# Fitting a minibinder to integration host factor subunit beta

The surface this binder covers on integration host factor subunit beta spans helices and strands, with a hydrophobic, phenylalanine-rich middle and scattered charged residues. The binder is a 63-residue protein with three helices.

Target sequence: MTKADIVDQIAERTGLTKKDVAETVDSFLNAVARALANGHHIEIRGFGTFRVKDRKSRIARNPRTGEAVPVPPRKVPVFKVSKELKDMVAQG

Starting binder: DDDDDEENIRAFMRLLRRLGIRDALETLARALSIGINRLEEKGEDEVAEAVKEIRKQVIKELQ

Modelled complex:
């Protein structure tokens, strides 16, 4: 399914022009990419939260030998669906 | 800037809420796939992997 297919479906269902829908889709995708690249938190009430959780560098230990094993920092993406949305999906 | 990003996401959310909940989640997953392809074409592989993880979590909610 292409972008054009998604745009056509949304425009048909919403009554918006294909141009307006396409711009909204593009702007959304750019905003999500920027937020994830920058580690920003974005909350959408009634839908969910997009965020990146920074996992700090830490030292783990091998429980058998006691050897220290460094764990490098990395970014961990998280999408958390709101309770409202989960309840609606379960009901429906 | 952050204000523009939040409004752009809210605008898309408003469109999705008009589709009904399962169609909204399906459409979100499809849109994220398009974004993943674009990021991979730009060579932004780390961001693309982050978006893939988000898409996986959205798909999980459909099940």
């Amino acid at each position: 399914m292409t972008k054009a297919d998604i745009v056509d479906q949304i425009a048909e269902r919403t009554g918006l022009t294909k141009k307006d829908v396409a711009e909204t889709v593009d702007s959304f995708l750019n905003a999500v990419a920027r937020a994830l690249a920058n580690g920003h938190h974005i909350e959408i009430r009634g839908f969910g939260t997009f965020r990146v959780k920074d996992r700090k560098s830490r030292i783990a230990r091998n429980p058998r030998t006691g050897e220290a094993v460094p764990v490098p920092p990395r970014k961990v993406p998280v999408f958390k669906v709101s309770k409202e949305l989960k309840d609606m999906v379960a009901q429906g | 800037d952050d204000d523009d990003d939040e409004e752009n996401i809210r605008a898309f959310m408003r469109l999705l809420r008009r589709l009904g909940i399962r169609d909204a989640l399906e459409t979100l997953a499809r849109a994220l796939s398009i974004g993943i392809n674009r990021l991979e074409e730009k060579g932004e592989d780390e961001v693309a992997e982050a978006v893939k993880e988000i898409r996986k979590q959205v798909i999980k909610e459909l099940q």

Nothing here is measured in a laboratory: all structures and binding effects are computational predictions. Each variant adds mutations to the best binder so far, called the template, and is compared with it.

## 1. L16V/L32F

Binder L16, in helix 1, has no consistent target contact, while L32, in helix 2, touches target F28. What is L16V/L32F likely to do to binding?

Likely diminish it greatly. No reliable complex emerges. Phenylalanine may crowd the interface, or valine may weaken helix 1.

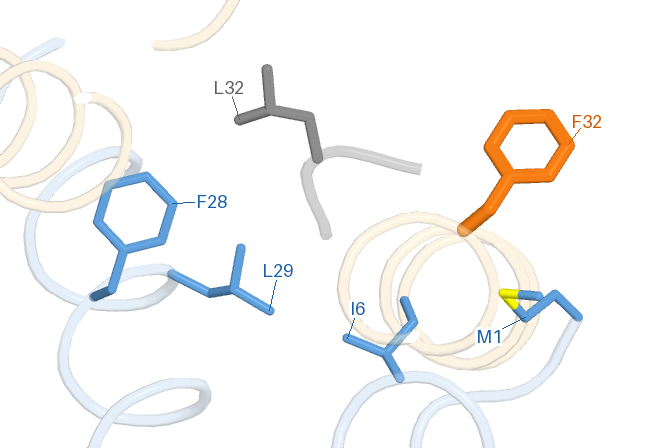
L32F overlaid on the template's pose, with the old side chain gray, the new one orange, and target M1, I6, F28 and L29 blue. The close-ups each come from a single predicted structure, whose polar contacts are dashed; the discussion ignores those that don't recur across predictions.

## 2. F12M/E61I

Binder F12 rests against target T24, V25 and F28, and E61, in helix 3, against target V81. Would F12M/E61I make a poorer binder?

No, it is predicted to be about as good. Methionine keeps the same partners, suggesting that a ring is optional here. Isoleucine adds target F79, V89 and L85, with no net benefit for the pair.

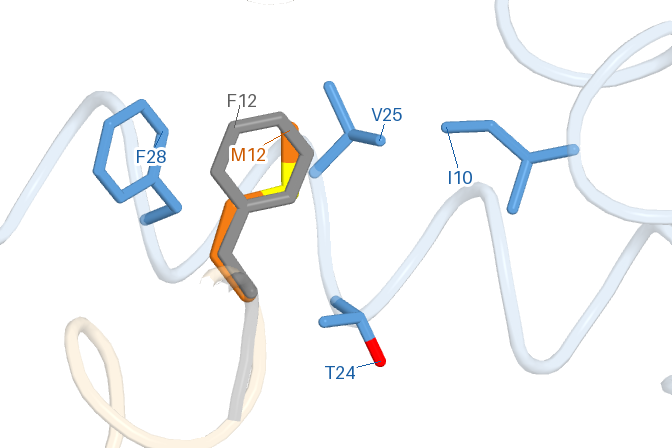
F12M beside target I10, T24, V25 and F28.

## 3. D23E/V58W

Binder D23 forms a salt bridge with target R13, and V58 meets target F79. Does D23E/V58W disrupt association?

Yes, severely, in the prediction. The binder finds no convincing position, perhaps because tryptophan is too bulky for valine's space.

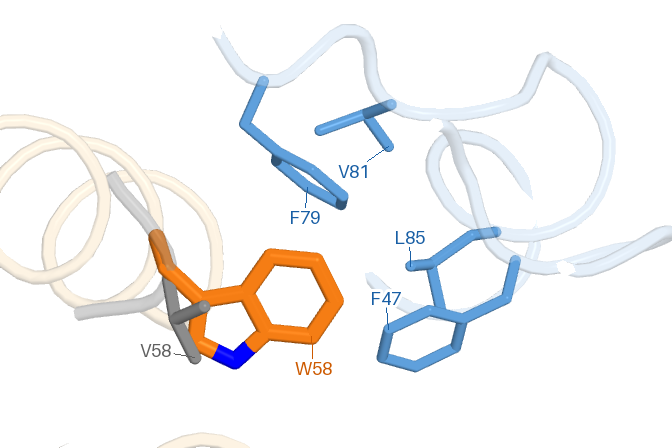
V58W near target F47, F79, V81 and L85.

## 4. L16A/V47I/A50V

Binder L16 lacks a steady partner, while in helix 3, V47 touches target A33 and A37, and A50 touches target L36 and P77. Is L16A/V47I/A50V better, worse or equivalent?

Far worse, as modelled, with no dependable bound structure. The enlarged side chains may crowd the target, or alanine may leave a cavity within the binder.

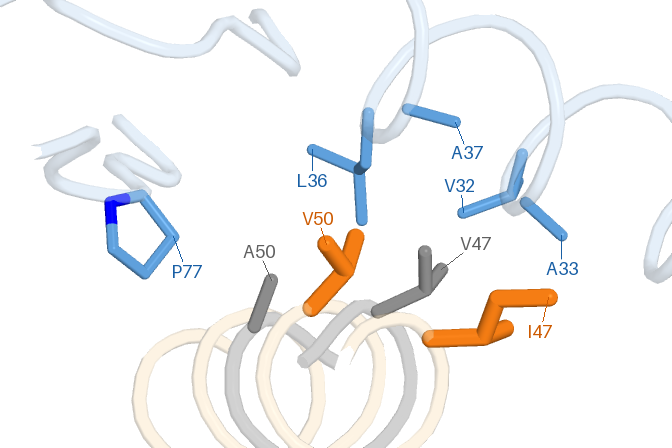
V47I and A50V overlaid on the template's pose, near target A33, L36, A37 and P77.

## 5. L16M/L25M

Binder L25 leans on target L85, whereas L16 makes no regular contact. Would L16M/L25M compromise the binder's hold?

Yes, it is expected to weaken sharply, and the binder's placement becomes uncertain. Methionine is still hydrophobic, so leucine's shape may matter at one or both sites.

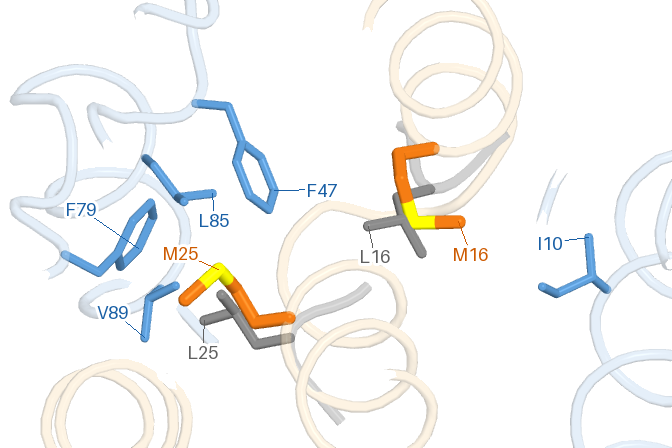
L25M and L16M among target I10, F47, F79 and L85.

## 6. L32I/E53I

Binder L32 contacts target F28, and E53 contacts target P77. Is binding enhanced by L32I/E53I?

No, predicted binding falls steeply, leaving no trustworthy interface to inspect. Isoleucine branches close to the backbone and may fit either helix poorly.

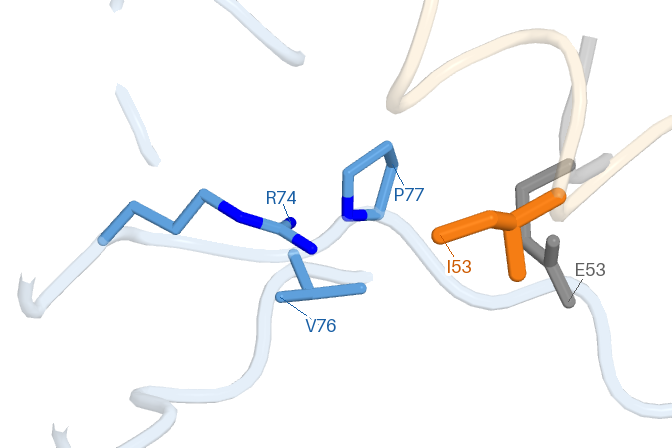
E53I beside target R74, V76 and P77.

## 7. L25P/R30H

In binder helix 2, L25 meets target L85, and R30 lies along target M1 and I6. What is L25P/R30H likely to do?

It is predicted to diminish binding drastically, and no clear binding mode remains. Proline, which lacks a backbone hydrogen-bond donor, plausibly breaks the helix, though histidine may contribute.

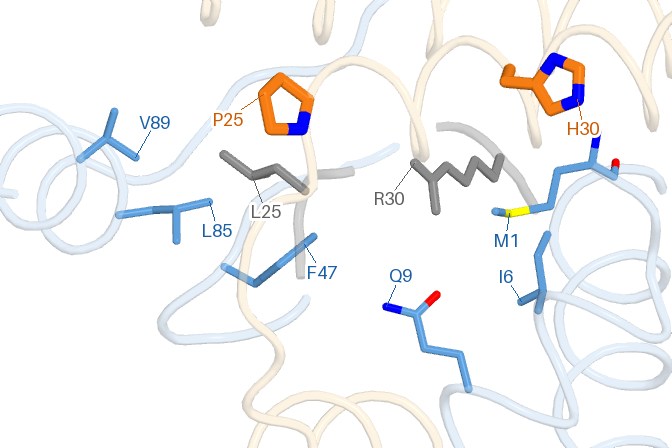
R30H and L25P overlaid on the template's pose, near target M1, I6, L85 and V89.

## 8. M13F/L19F

Binder M13 touches target I44 and F47. Loop residue L19 touches target I10 and R13, with a backbone hydrogen bond to the latter. Suppose M13F/L19F were present: would the binder be poorer?

No, it is predicted to be better, and it becomes the template. Binder F13 additionally reaches target F28 and F50, while F19 adds target Q9 but loses the hydrogen bond. Filling the aromatic cluster probably helps, although neither mutation is tested alone.

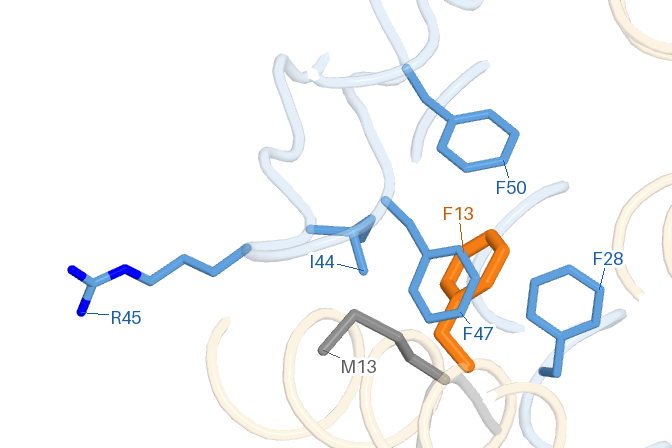
M13F among target F28, I44, F47 and F50.

## 9. I21P/A50Q/I54V

Binder I21 meets target L85 and V89, A50 meets target L36 and P77, and I54 covers target F50 and P77 through F79. Does I21P/A50Q/I54V disrupt association?

No, computed association improves, and all three mutations carry forward. Binder P21 touches target M88, Q50 hydrogen-bonds to the backbone of target L36, and V54 contacts target L36, F50 and F79. The new bond may help, and proline is probably tolerated because it sits at the start of helix 2.

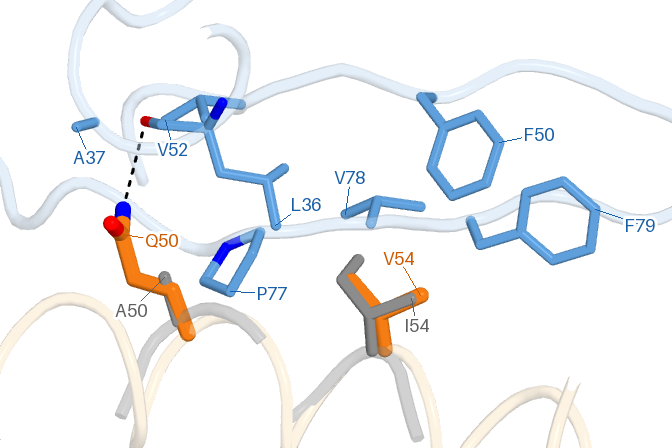
I54V and A50Q beside target L36, F50, P77 and F79.

## 10. N8Q/L15A/L32Y

Binder N8 touches target S27, L15 touches target I10, T14 and T24, and L32 touches target F28. Is N8Q/L15A/L32Y better, worse or equivalent?

Much worse, by prediction, with no credible complex. Alanine may sacrifice hydrophobic contact. This is also another failure involving binder L32, hinting that its fit is exacting.

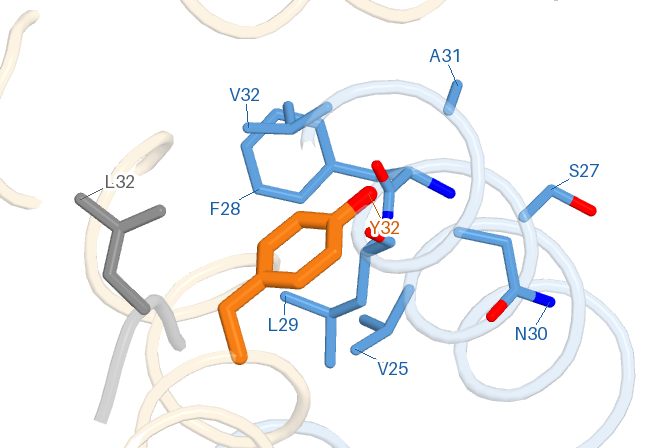
L32Y overlaid on the template's pose, near target V25, F28, L29 and V32.

## 11. D5Q/F13V/L28Q

Binder D5 touches target A31 and pairs with target R34, F13 occupies the aromatic cluster, and L28 meets target F28 and F79. Would D5Q/F13V/L28Q compromise the hold?

Yes, a large loss is predicted, without a well-defined bound arrangement. Removing a charge partner, shrinking a central side chain and placing an amide among aromatic rings could each hurt.

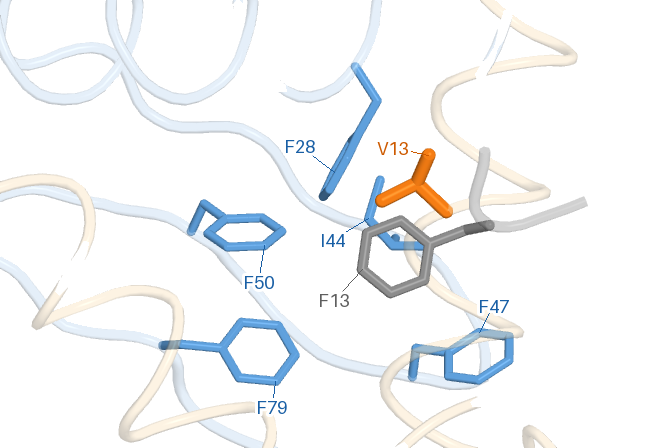
F13V overlaid on the template's pose, among target F28, F47, F50 and F79.

## 12. D23E/Q50S/E61A

Binder D23 pairs with target R13, Q50 bonds to target L36, and E61 touches target V81 and K86. Does D23E/Q50S/E61A enhance binding?

No, modelled binding is essentially unaltered, and the template stays. Binder E23 keeps the salt bridge and adds a hydrogen bond to target Q9, S50 loses the backbone bond, and A61 loses target K86. Gains and losses may cancel. Tolerance of D23E here points toward V58W as the problem in variant 3.

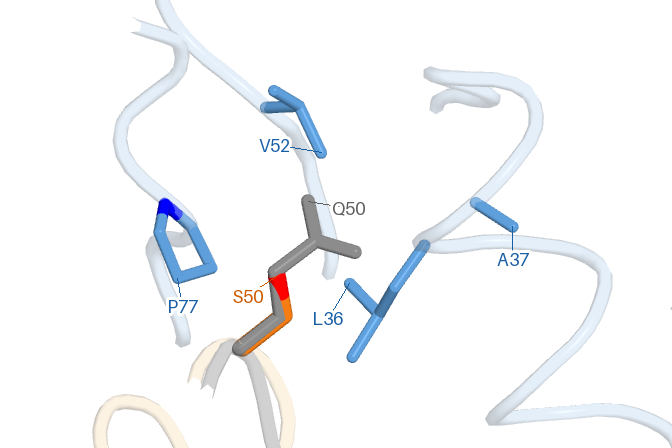
Q50S beside target L36, A37 and P77.

## 13. N8F/F13P

Binder N8 adjoins target S27, and F13 contacts target F28, I44, F47 and F50. What is N8F/F13P likely to do?

Predicted binding drops a long way. Binder F8 retains its partner, but P13 loses target F50, and the binder shifts, shedding contacts with target A31, R34 and H40. Proline probably distorts helix 1.

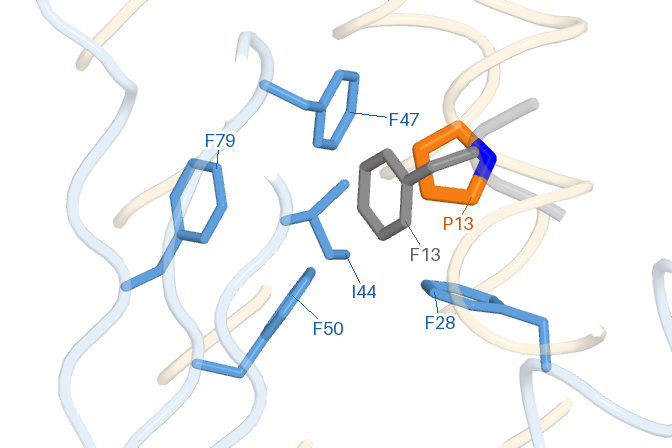
F13P among target F28, I44, F47 and F50.

## 14. F19Y/P21V

Binder F19 lies against target Q9, I10 and R13, and P21 against target M88. Would the binder be poorer with F19Y/P21V?

Yes, according to the prediction. Tyrosine retains only target R13, and valine trades target M88 for L85 and V89. The added hydroxyl may suit the surface around target I10 poorly, though valine could also reshape the turn.

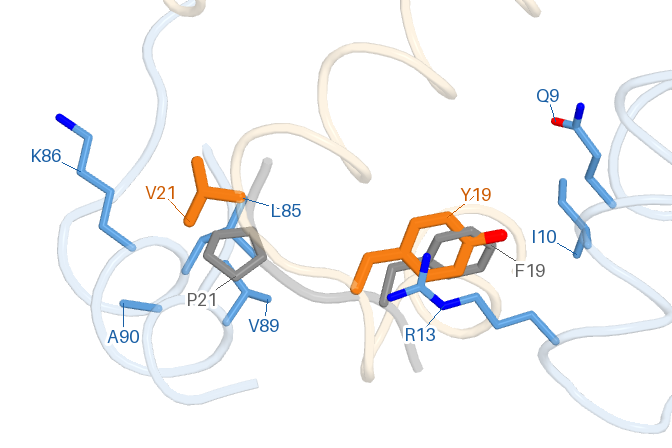
F19Y and P21V near target Q9, I10, R13, L85 and V89.

## 15. P21I/R38D/E61K

Binder P21 touches target M88, R38 forms a salt bridge with target D26 near target K3, and E61 meets target V81 and K86. Does P21I/R38D/E61K disrupt association?

Yes, predicted association suffers badly, and the binder cannot be placed reliably. Earlier templates accommodate I21, so the charge reversals are likelier causes: aspartate could repel target D26, and lysine target K86.

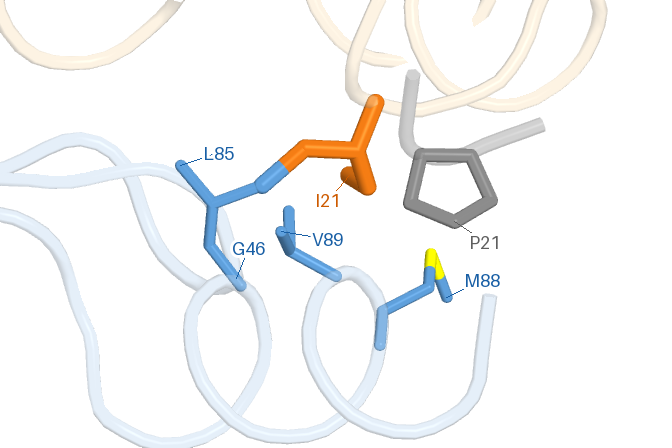
P21I beside target L85, M88 and V89.

## 16. R18H/Q57S

Binder R18 touches target T14, while Q57 touches target V78 and hydrogen-bonds to the backbone of target P77 and F79. Is R18H/Q57S better, worse or equivalent?

Far better, as computed, making it the new template. Histidine keeps target T14, and serine keeps target V78 and the bond to F79. Nearby, binder E53 gains target V76, and V54 exchanges target F79 for V78. Smaller serine may let helix 3 settle against the strand, but contacts are also lost elsewhere, and the changes do not explain so large a gain.

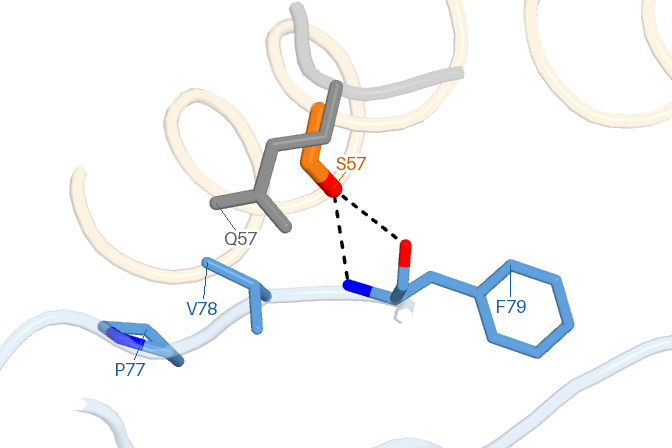
Q57S beside target P77, V78 and F79.

## 17. R17M/R30Y

Binder R17 touches target F47 and hydrogen-bonds to the backbone of target R45, while R30 contacts target M1 and I6. Would R17M/R30Y compromise the hold?

Yes, it is expected to loosen. Both replacements keep the nonpolar contacts, but the hydrogen bond disappears, and binder L15 loses target T14. Methionine's inability to donate that bond is a plausible cause.

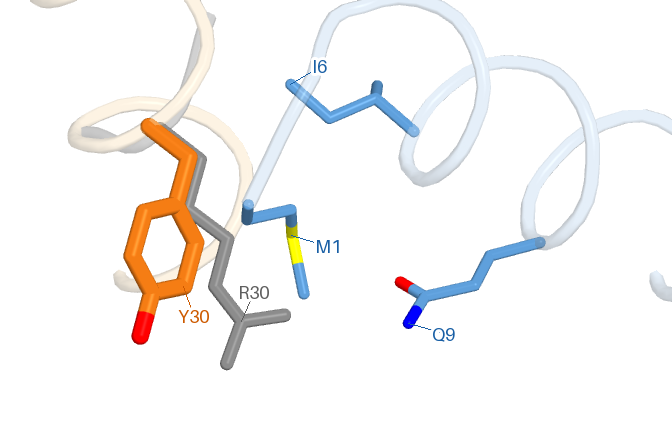
R30Y beside target M1, I6 and Q9.

## What this target wants

The best design overall is variant 16, predicted to bind far better than the start. It carries M13F/R18H/L19F/I21P/A50Q/I54V/Q57S.

Final binder: DDDDDEENIRAFFRLLRHFGPRDALETLARALSIGINRLEEKGEDEVAEQVKEVRKSVIKELQ

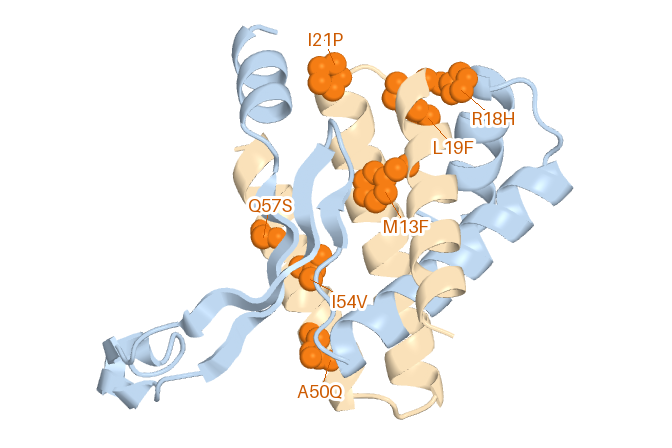
The final complex, with the target pale blue, the binder pale orange and side chains that differ from the start as orange spheres.

Because mutations always come in groups, single-position preferences are inferences. The predictions favor a closely fitted hydrophobic center: binder F13 against target I44, F47, F50 and F79, with leucines retained at binder positions 15, 16, 25, 28 and 32. At the turn into helix 2, they favor binder F19 against target I10 and P21 beside target M88.

Along the target's strand, compact binder V54 and S57 fare well. Binder R17, Q50 and S57 supply hydrogen bonds to the target backbone, though the one from Q50 appears dispensable. Binder D5, D23 and R38 complement the charges of target R34, R13 and D26. There is some latitude at binder position 12, which accepts methionine, and at 61, which accepts isoleucine or alanine.

The predictions disfavor prolines inside helices, bulk at binder position 58, small or polar replacements in the hydrophobic center, and charge reversals facing target D26 or K86.